# Reading a nanobody interface with a MoaD/ThiS family protein

The starting design was a 126-residue nanobody (VHH) modelled against a MoaD/ThiS family protein from Alphaproteobacteria. Residues are numbered sequentially along each chain, not by an antibody scheme.

Target: MRLVFLGKFGELAPESLHSPALPDGVRTLADLKGWIARQSPPLGRAMALTTTRVAVNQALVRDLSHPVAAGDEIAFLPPMSGG

Starting design: QVQLVESGGGLVQAGGSLRLSCAASGRTLSDYTVGWFRQAQGKEREFVATIISSSGSTYYTNSVKGRFTISRDDATNTVYLQMNSLKPEDTAIYYCAARFGSLRILYYADGIYAYWGQGTQVTVSS

Modelled complex:
Amino acid sequence: MRLVFLGKFGELAPESLHSPALPDGVRTLADLKGWIARQSPPLGRAMALTTTRVAVNQALVRDLSHPVAAGDEIAFLPPMSGG
Amino acid sequence: QVQLVESGGGLVQAGGSLRLSCAASGRTLSDYTVGWFRQAQGKEREFVATIISSSGSTYYTNSVKGRFTISRDDATNTVYLQMNSLKPEDTAIYYCAARFGSLRILYYADGIYAYWGQGTQVTVSS
């Protein structure tokens, strides 16, 4: 899978998180966020302290129950100012 | 870590042209989407143009379409903004910014860009 960390999340993300294998026991975006936080606690804290939006394969998703697959590209977006 | 340095700004008469450069060091820009933003004195920073990593697709704010062209030179690890038919309202500090990946949605949002240059002043006299 390909993980994209945008804005301030990109500054915190270690290189090893860009192209992980789908971890065992990770089925949803919620599971994936939990796994990311165990790999990088600073990134996990930043994503928990702010409203994080997620795009799966170029489409924003509304709900962290959304499934994930090994071939997915998943982007984590920090909050935008305004609007 | 990516370091960005803008250059090519200056004073130009209305109708003139400038070419801005954004030179990157630390990493190659091939996996990075690069954008140009500008901020006029007393105004909010606004999106100007972006070139998406991998695909090379470009997007422009409406007020610069047909006048500005963004391009990338992988050999020099540099992104350019060719600005033609400049108008006084183009006067601003121009910033280049980079983000990892090829996300196309929200391409205009400055909050998705992780790395920023220090800016270069463009002044267009009437």
């Amino acid at each position: 899978m390909r993980l994209v960390f945008l804005g301030k999340f990109g500054e915190l993300a270690p290189e090893s998180l860009h192209s992980p294998a789908l971890p065992d026991g990770v089925r949803t975006l919620a599971d994936l966020k939990g796994w990311i936080a165990r790999q990088s606690p600073p990134l996990g804290r930043a994503m928990a302290l702010t409203t994080t939006r997620v795009a799966v394969n170029q489409a924003l998703v509304r709900d962290l129950s959304h499934p994930v697959a090994a071939g997915d590209e998943i982007a984590f977006l920090p909050p935008m100012s305004g609007g | 870590q990516v370091q960005l340095v803008e250059s090519g700004g200056g004073l130009v008469q209305a109708g003139g042209s400038l070419r801005l450069s954004c030179a990157a060091s630390g990493r190659t820009l091939s996996d990075y989407t690069v954008g140009w933003f500008r901020q006029a004195q007393g105004k909010e920073r606004e999106f100007v143009a972006t070139i998406i990593s991998s695909s090379g697709s470009t997007y422009y704010t409406n007020s610069v379409k047909g006048r500005f062209t963004i391009s990338r030179d992988d050999a020099t690890n540099t992104v350019y903004l060719q600005m033609n038919s400049l108008k006084p309202e183009d006067t601003a500090i121009y910033y280049c910014a980079a983000r990892f990946g090829s996300l196309r949605i929200l391409y205009y949002a400055d909050g998705i860009y992780a790395y920023w240059g220090q800016g270069t002043q463009v002044t267009v006299s009437s």

The nanobody sat on the target mainly through CDR3. Its Arg99 and Ile112 lay against the target's strand residue Leu6, and Ile112 also touched Met80 and made a backbone-to-backbone hydrogen bond with Gly7. Binder Phe100 covered the target's Arg2, Val4 and His18, while binder residues 102 to 105 ran past its Gln58, Leu60, Ala75 and Leu77. From CDR1, Arg27 formed a salt bridge with the target's helical Glu15.

All structures and binding effects here are computed predictions, not experimental observations. Each step modified the best design so far, called the reference, and was compared with it. Substitutions always refer to the binder.

## 1. Positions 99, 105 and 114

Arg99→Gly, Ile105→Met and Ala114→Asn were together disfavored by the calculation. In the reference, Arg99 rested on the target's Leu6 and Ile105 on its Leu60, while Ala114 only grazed the target. Glycine leaves no side chain to cover Leu6, a possible cost, but the variant had no reliable pose in which to check this.

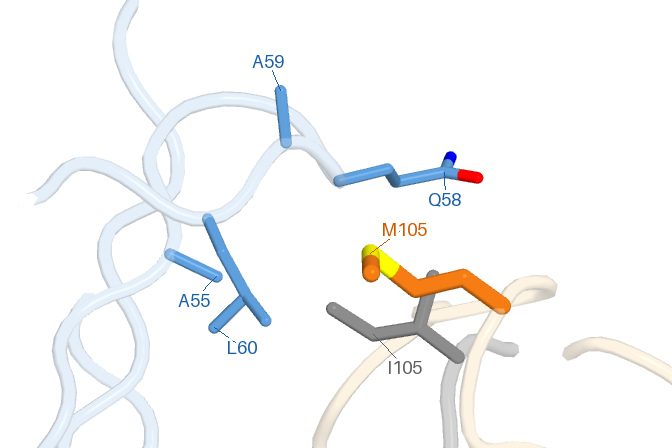
Ile105→Met near target Gln58 and Leu60, with the old side chain gray, the new one orange and target residues blue. Throughout, dashed lines are the polar contacts of just the one model drawn; the text follows the consensus of the predictions, so the two can differ.

## 2. Positions 27, 103 and 112

Predicted binding was weaker with Arg27→Phe, Leu103→Arg and Ile112→Leu, and the variant could not be placed with confidence. Phenylalanine cannot keep the salt bridge to the target's Glu15, and arginine brings charge to a position that had faced its nonpolar Ala75 and Leu77. Either could have mattered, as could the reshaped side chain at 112.

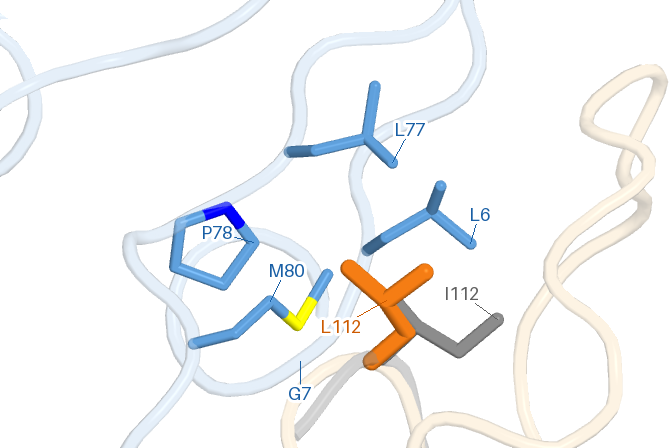
Ile112→Leu near target Leu6, Gly7 and Met80, with the variant laid onto the earlier design's pose.

## 3. Positions 31, 104 and 111

Asp31→Thr, Arg104→Lys and Gly111→Leu were expected to reduce affinity. Asp31 and Gly111 had hardly touched the target, whereas Arg104 lay against its Gln58 and shared a backbone hydrogen bond with it. No dependable pose emerged, so the cause stayed open.

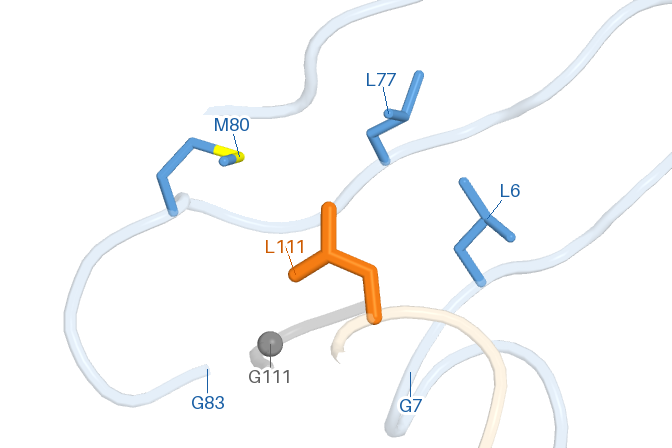
Gly111→Leu near target Gly7, Leu77 and Met80.

## 4. Positions 102, 104 and 113

The calculation disfavored Ser102→Tyr, Arg104→His and Tyr113→Arg. Ser102 and Arg104 had both made backbone hydrogen bonds to the target's Gln58, and Tyr113 had brushed its Gly7. Two new rings might have disturbed the stretch beside Gln58, though the pose was too uncertain to tell.

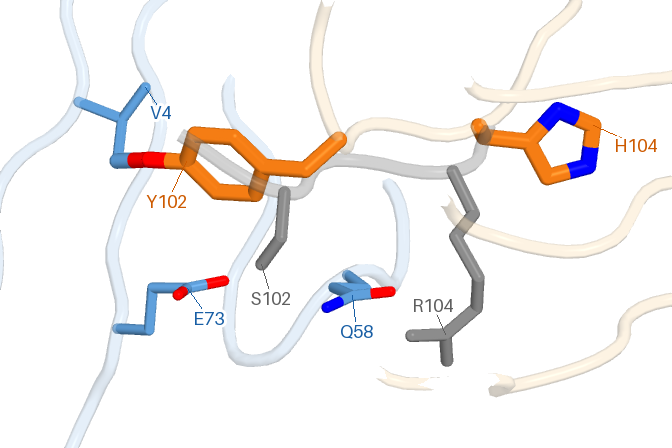
Ser102→Tyr and Arg104→His near target Val4, Gln58 and Glu73.

## 5. Positions 31, 100 and 101

With Asp31→Asn, Phe100→Leu and Gly101→Tyr, predicted binding was weaker. Phe100 had spread across the target's Arg2, Val4 and His18, with Gly101 at the edge of that patch. Losing one ring and inserting another next door may have spoiled the fit, but no trustworthy complex was obtained.

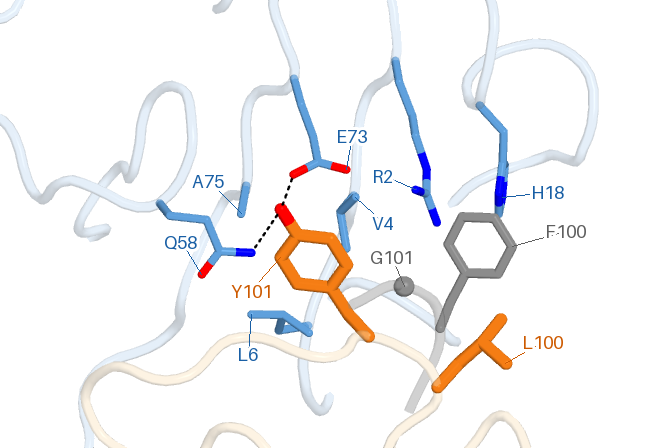
Gly101→Tyr and Phe100→Leu near target Arg2, Val4 and His18.

## 6. Positions 104 and 115

Arg104→Leu with Tyr115→Phe was expected to reduce affinity. The pair removed a charge beside the target's Gln58 and a hydroxyl from a residue just touching its Gly10. The variant's placement was uncertain, and the original design remained the reference.

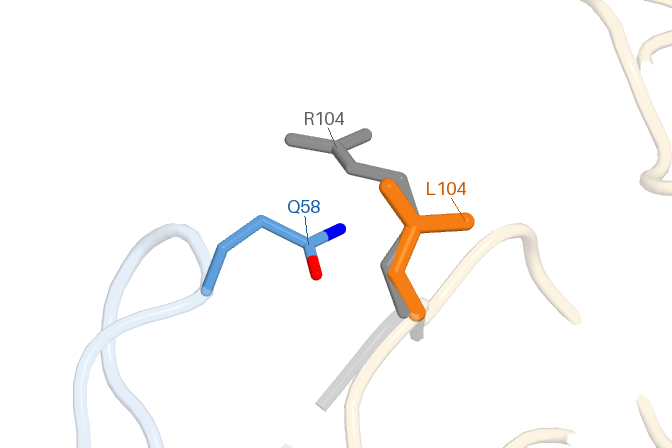
Arg104→Leu beside target Gln58.

## 7. Positions 99, 102 and 111

Arg99→Tyr, Ser102→Gln and Gly111→Tyr were favored by the calculation, and all three entered the reference. Tyr99 kept the contact with the target's Leu6, and Gln102 kept the backbone bond to its Gln58. Where glycine had offered almost nothing, Tyr111 lay against the target's Pro78, Pro79 and Met80 and hydrogen-bonded to its Arg53.

Aromatic rings sit well on prolines, making this a plausible source of the gain, although it was not isolated. Binder Tyr115 also gained a hydrogen bond to the target's Gly10 backbone, while Phe100, Leu103 and Ile112 each gave up some packing.

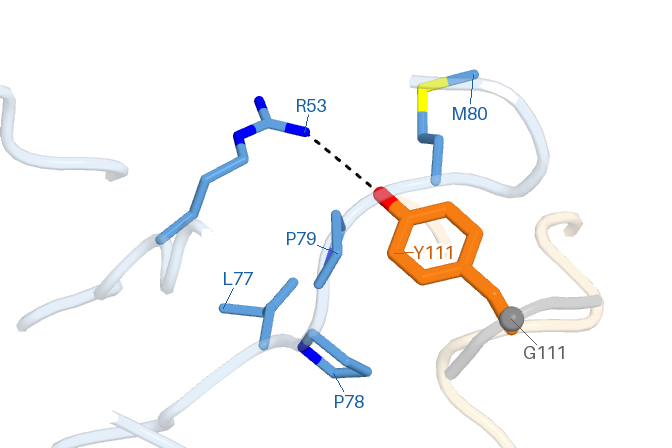
Gly111→Tyr near target Arg53, Pro78, Pro79 and Met80.

## 8. Position 113

Tyr113→Phe alone made predicted binding much stronger and was carried forward. Either ring only skimmed the target's Gly7, so direct contact did not explain the result. New packing appeared elsewhere: binder Tyr99 reached the target's Val4, Leu103 its Leu6, and Tyr115 its Glu11. Removing the hydroxyl may have let CDR3 settle differently.

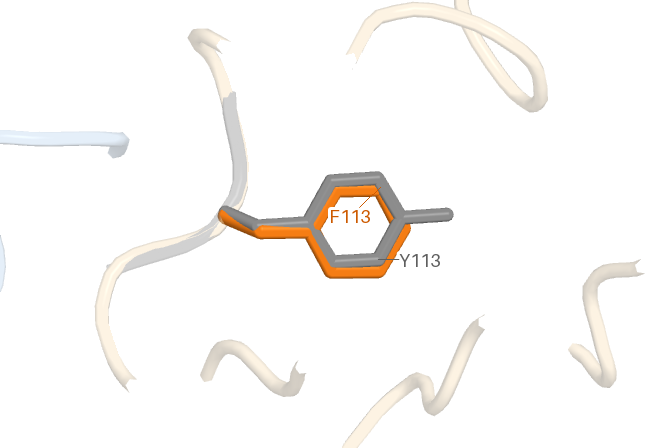
Tyr113→Phe, with no target residue close enough to be drawn.

## 9. Positions 27, 103 and 104

Arg27→Asp, Leu103→Met and Arg104→Ser were strongly disfavored by the calculation. Met103 kept the target's Leu6 and Leu77 and added its Ala55, and Ser104 retained the backbone bond to its Gln58 but lost the packing there. Asp27, however, replaced a salt bridge with a negative charge close to the target's Glu15. That repulsion was the likeliest cause, though not tested alone.

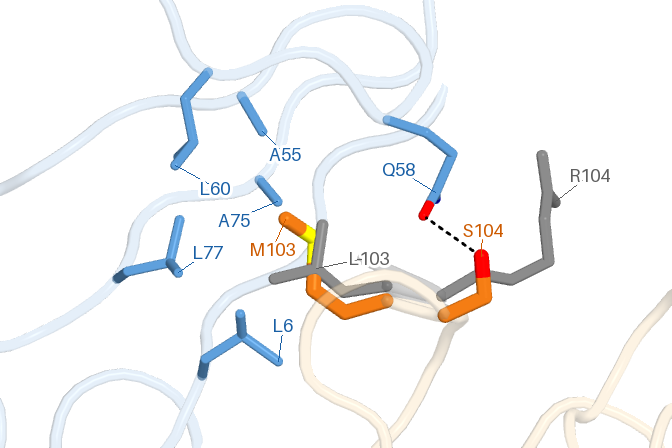
Leu103→Met and Arg104→Ser near target Leu6, Ala55, Gln58 and Leu77.

## 10. Positions 31 and 113

Asp31→Tyr with Phe113→Tyr was expected to reduce affinity. Tyr31 made a new contact with the target's Arg2, and binder Gln102 gained a hydrogen bond to its Glu73. Yet Tyr99 left the target's Val4, and Leu103 left its Leu6 and Leu77. Undoing step 8 probably outweighed any benefit from CDR1.

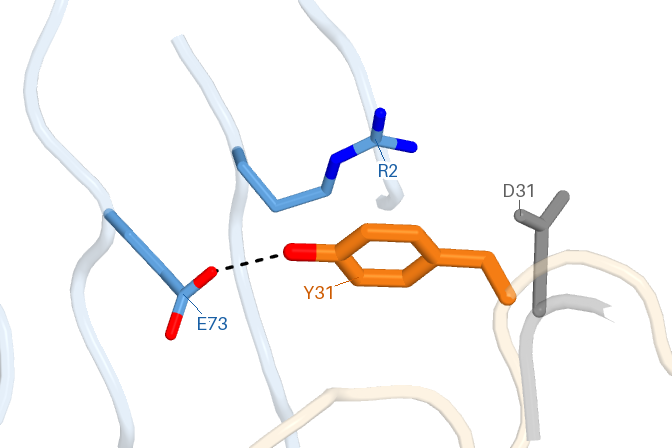
Asp31→Tyr near target Arg2 and Glu73.

## 11. Positions 102, 109 and 113

Predicted binding was weaker for Gln102→Ser, Ala109→Tyr and Phe113→Tyr. Ser102 preserved the backbone bond to the target's Gln58, and Tyr109 newly reached its Met80. The same packing by binder Tyr99 and Leu103 disappeared as in step 10, again suggesting the restored hydroxyl at 113 was responsible.

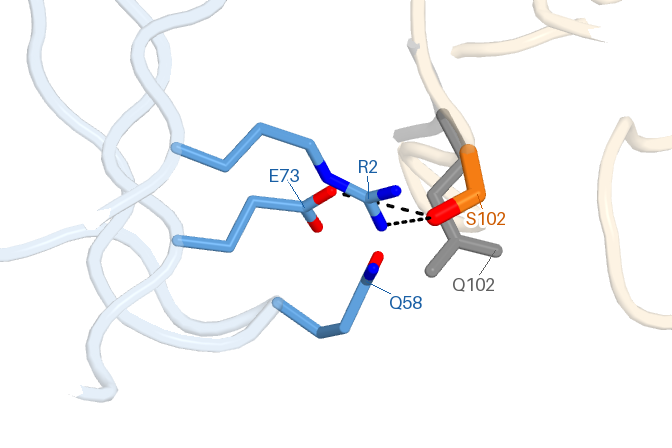
Gln102→Ser near target Arg2, Gln58 and Glu73.

## 12. Positions 31, 100 and 105

Asp31→Tyr, Phe100→Tyr and Ile105→Phe were expected to enhance affinity, and this variant became the reference. Tyr31 lay against the target's Arg2, while Tyr100 kept its packing on Arg2 and His18 and added a hydrogen bond to Arg2. Tyrosine suits an arginine partner by offering both a flat face and a polar tip.

Phe105 extended the contact with the target's Gln58 and Leu60 to Ala55, and binder Gln102 engaged its Glu73. These gains apparently outweighed lost packing on the target's Val4 and Glu11, but the credit could not be divided.

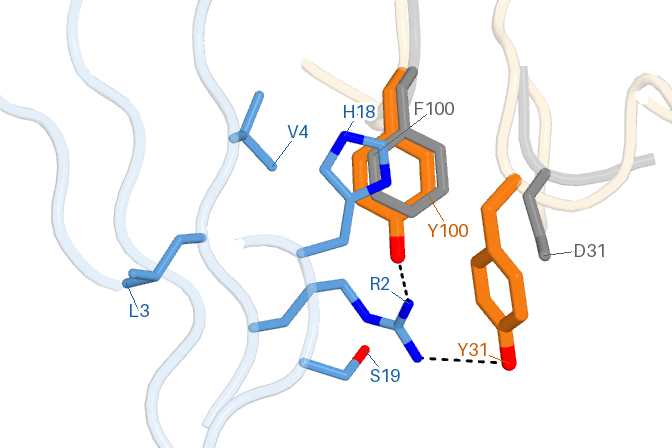
Phe100→Tyr and Asp31→Tyr near target Arg2, His18 and Ser19.

## 13. Position 104

Arg104→Thr left predicted binding essentially unchanged and was not adopted. Threonine lost the packing against the target's Gln58 but kept the backbone hydrogen bond, suggesting that the long, charged side chain contributed little.

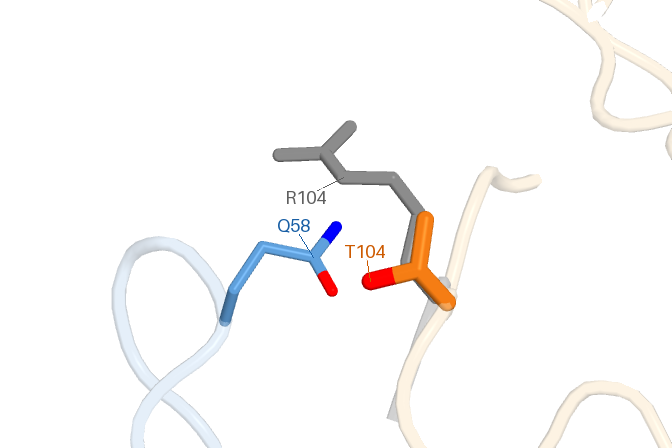
Arg104→Thr beside target Gln58.

## 14. Positions 55 and 103

The calculation favored Ser55→Asp with Leu103→Met, and both were kept. Binder position 55, in CDR2, had no steady target contact before or after. Met103 stayed on the target's Leu6 and exchanged its Ala75 and Leu77 for Ala55, while binder Gln102 gained packing on its Gln58. Flexible methionine may fit this nonpolar strand surface better, although an indirect effect of Asp55 was not excluded.

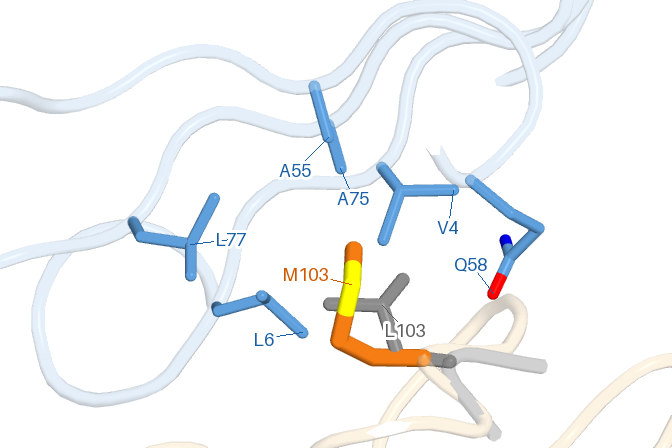
Leu103→Met near target Leu6, Ala55, Ala75 and Leu77.

## 15. Positions 103, 111 and 112

Met103→Leu, Tyr111→Asn and Ile112→Val made predicted binding much weaker. Asn111 touched the target's Met80 but neither proline, and Leu103 traded its Ala55 for Ala75. Val112 retained the contacts with the target's Leu6 and Gly7, while binder residues 31, 102 and 105 lost packing. Uncovering the prolines was a plausible contributor, alongside the reversal at 103.

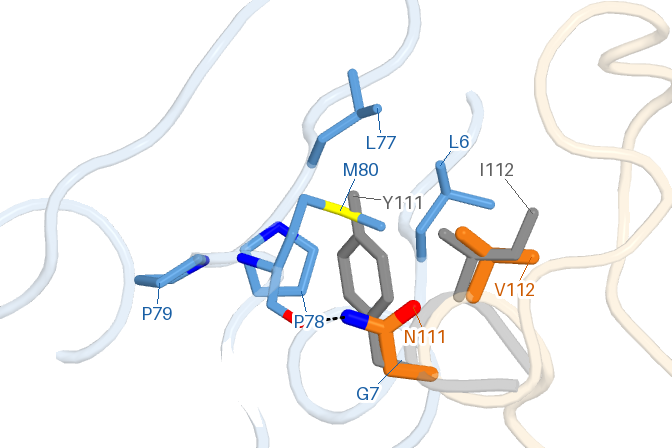
Tyr111→Asn and Ile112→Val near target Leu6, Pro78, Pro79 and Met80.

## 16. Positions 104, 112 and 113

Arg104→Tyr, Ile112→Val and Phe113→Val were expected to reduce affinity sharply, and no convincing pose was found. The set altered backbone-bonding residues at both the target's Gln58 and its Gly7. It also removed the ring at 113, a position already shown to be sensitive, but the effects could not be separated.

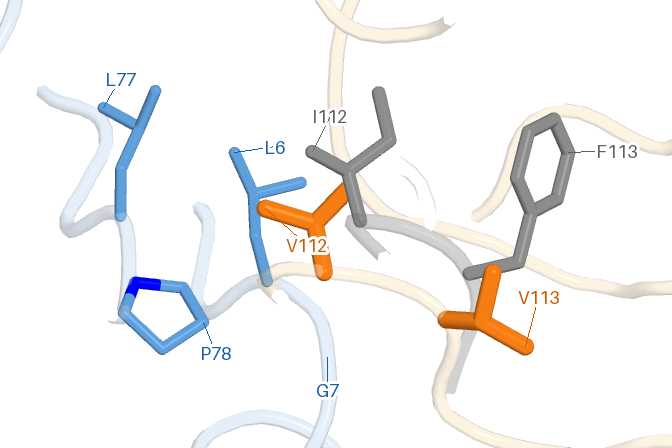
Ile112→Val and Phe113→Val near target Leu6 and Gly7, with the variant laid onto the earlier design's pose.

## 17. Position 99

Tyr99→Trp was strongly disfavored by the calculation. The larger ring kept the target's Leu6 and added its Val4. However, binder Met103 lost Leu6, and Gln102 lost its packing on the target's Gln58 and its hydrogen bond to Glu73. Tryptophan seemed to gain its own contact by displacing other parts of the loop.

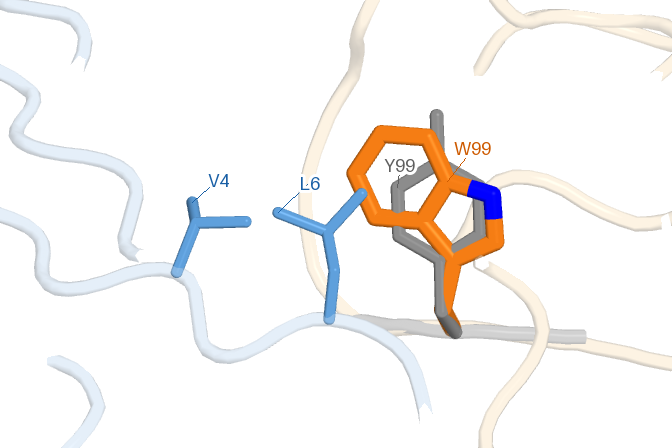
Tyr99→Trp near target Val4 and Leu6.

## 18. Position 104

Arg104→Thr, now on the reference from step 14, again made no appreciable difference to predicted binding, and arginine stayed. Thr104 kept the backbone bond to the target's Gln58 and added a second hydrogen bond to it, while binder Gln102 lost its own. The exchange may simply have balanced out.

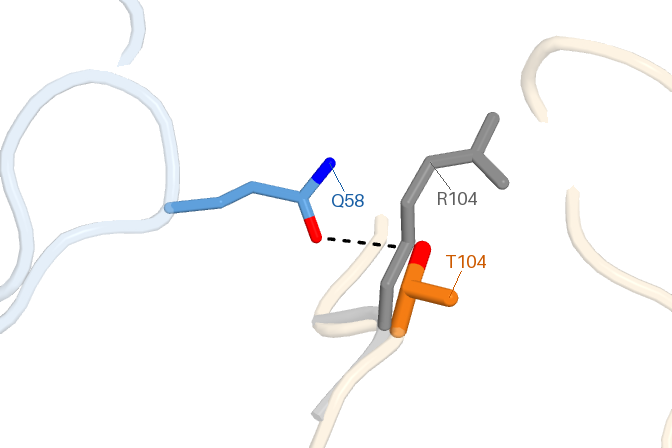
Arg104→Thr next to target Gln58.

## 19. Positions 32, 100 and 112

Predicted binding was far weaker with Tyr32→Trp, Tyr100→Leu and Ile112→Val. Leu100 kept the target's His18 but lost the packing on Arg2 and the hydrogen bonds Tyr100 had made to Arg2 and Ser19. Binder Tyr31 also let go of the target's Glu73. Trp32 made no steady contact, and Val112 kept its partners, so the loss of Tyr100 was the most evident explanation, though not an isolated one.

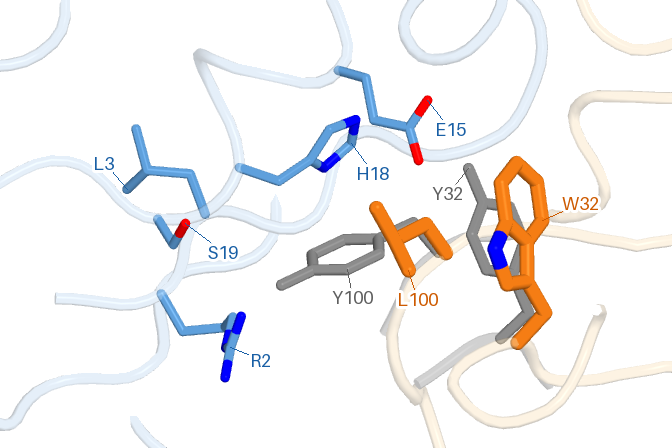
Tyr100→Leu and Tyr32→Trp near target Arg2, Glu15, His18 and Ser19.

## The resulting design and what the target wants

The best design overall came from step 14. It carried Asp31→Tyr, Ser55→Asp, Arg99→Tyr, Phe100→Tyr, Ser102→Gln, Leu103→Met, Ile105→Phe, Gly111→Tyr and Tyr113→Phe. Its interface was modelled with confidence, and predicted binding was much stronger than at the start.

Final design: QVQLVESGGGLVQAGGSLRLSCAASGRTLSYYTVGWFRQAQGKEREFVATIISSDGSTYYTNSVKGRFTISRDDATNTVYLQMNSLKPEDTAIYYCAAYYGQMRFLYYADYIFAYWGQGTQVTVSS

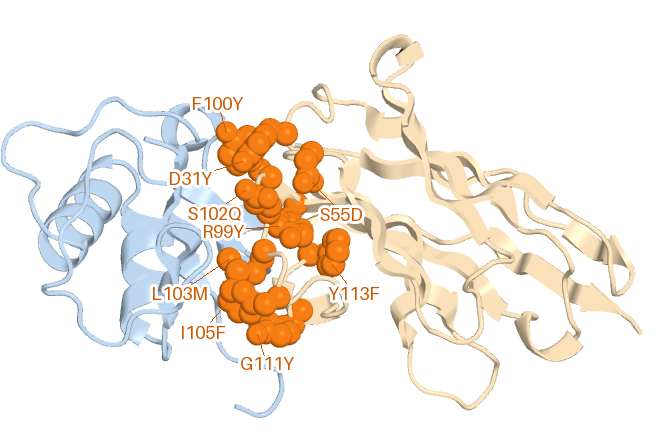
The final complex, with the target pale blue, the binder pale orange and side chains that differ from the start as orange spheres.

The predictions favored a CDR3 that covered the target's Leu6 with Tyr99, Met103 and Ile112 and made backbone hydrogen bonds at its Gly7 and Gln58. Around that center, they favored aromatic binder residues: Tyr111 on the target's Pro78 to Met80, Phe105 on its Leu60, and Tyr31 and Tyr100 at its Arg2. Binder Arg27 supplied a positive charge for the target's Glu15, and Gln102 a polar partner for its Glu73. Position 104 accepted arginine or threonine.

The clearest things to avoid, each tested singly, were tyrosine in place of phenylalanine at binder position 113 and tryptophan at 99. With less certainty, the predictions also argued against a negative charge at 27 and against giving up the rings at 100 and 111. Valine at 112 appeared only in strongly disfavored combinations, so its own effect remained unknown.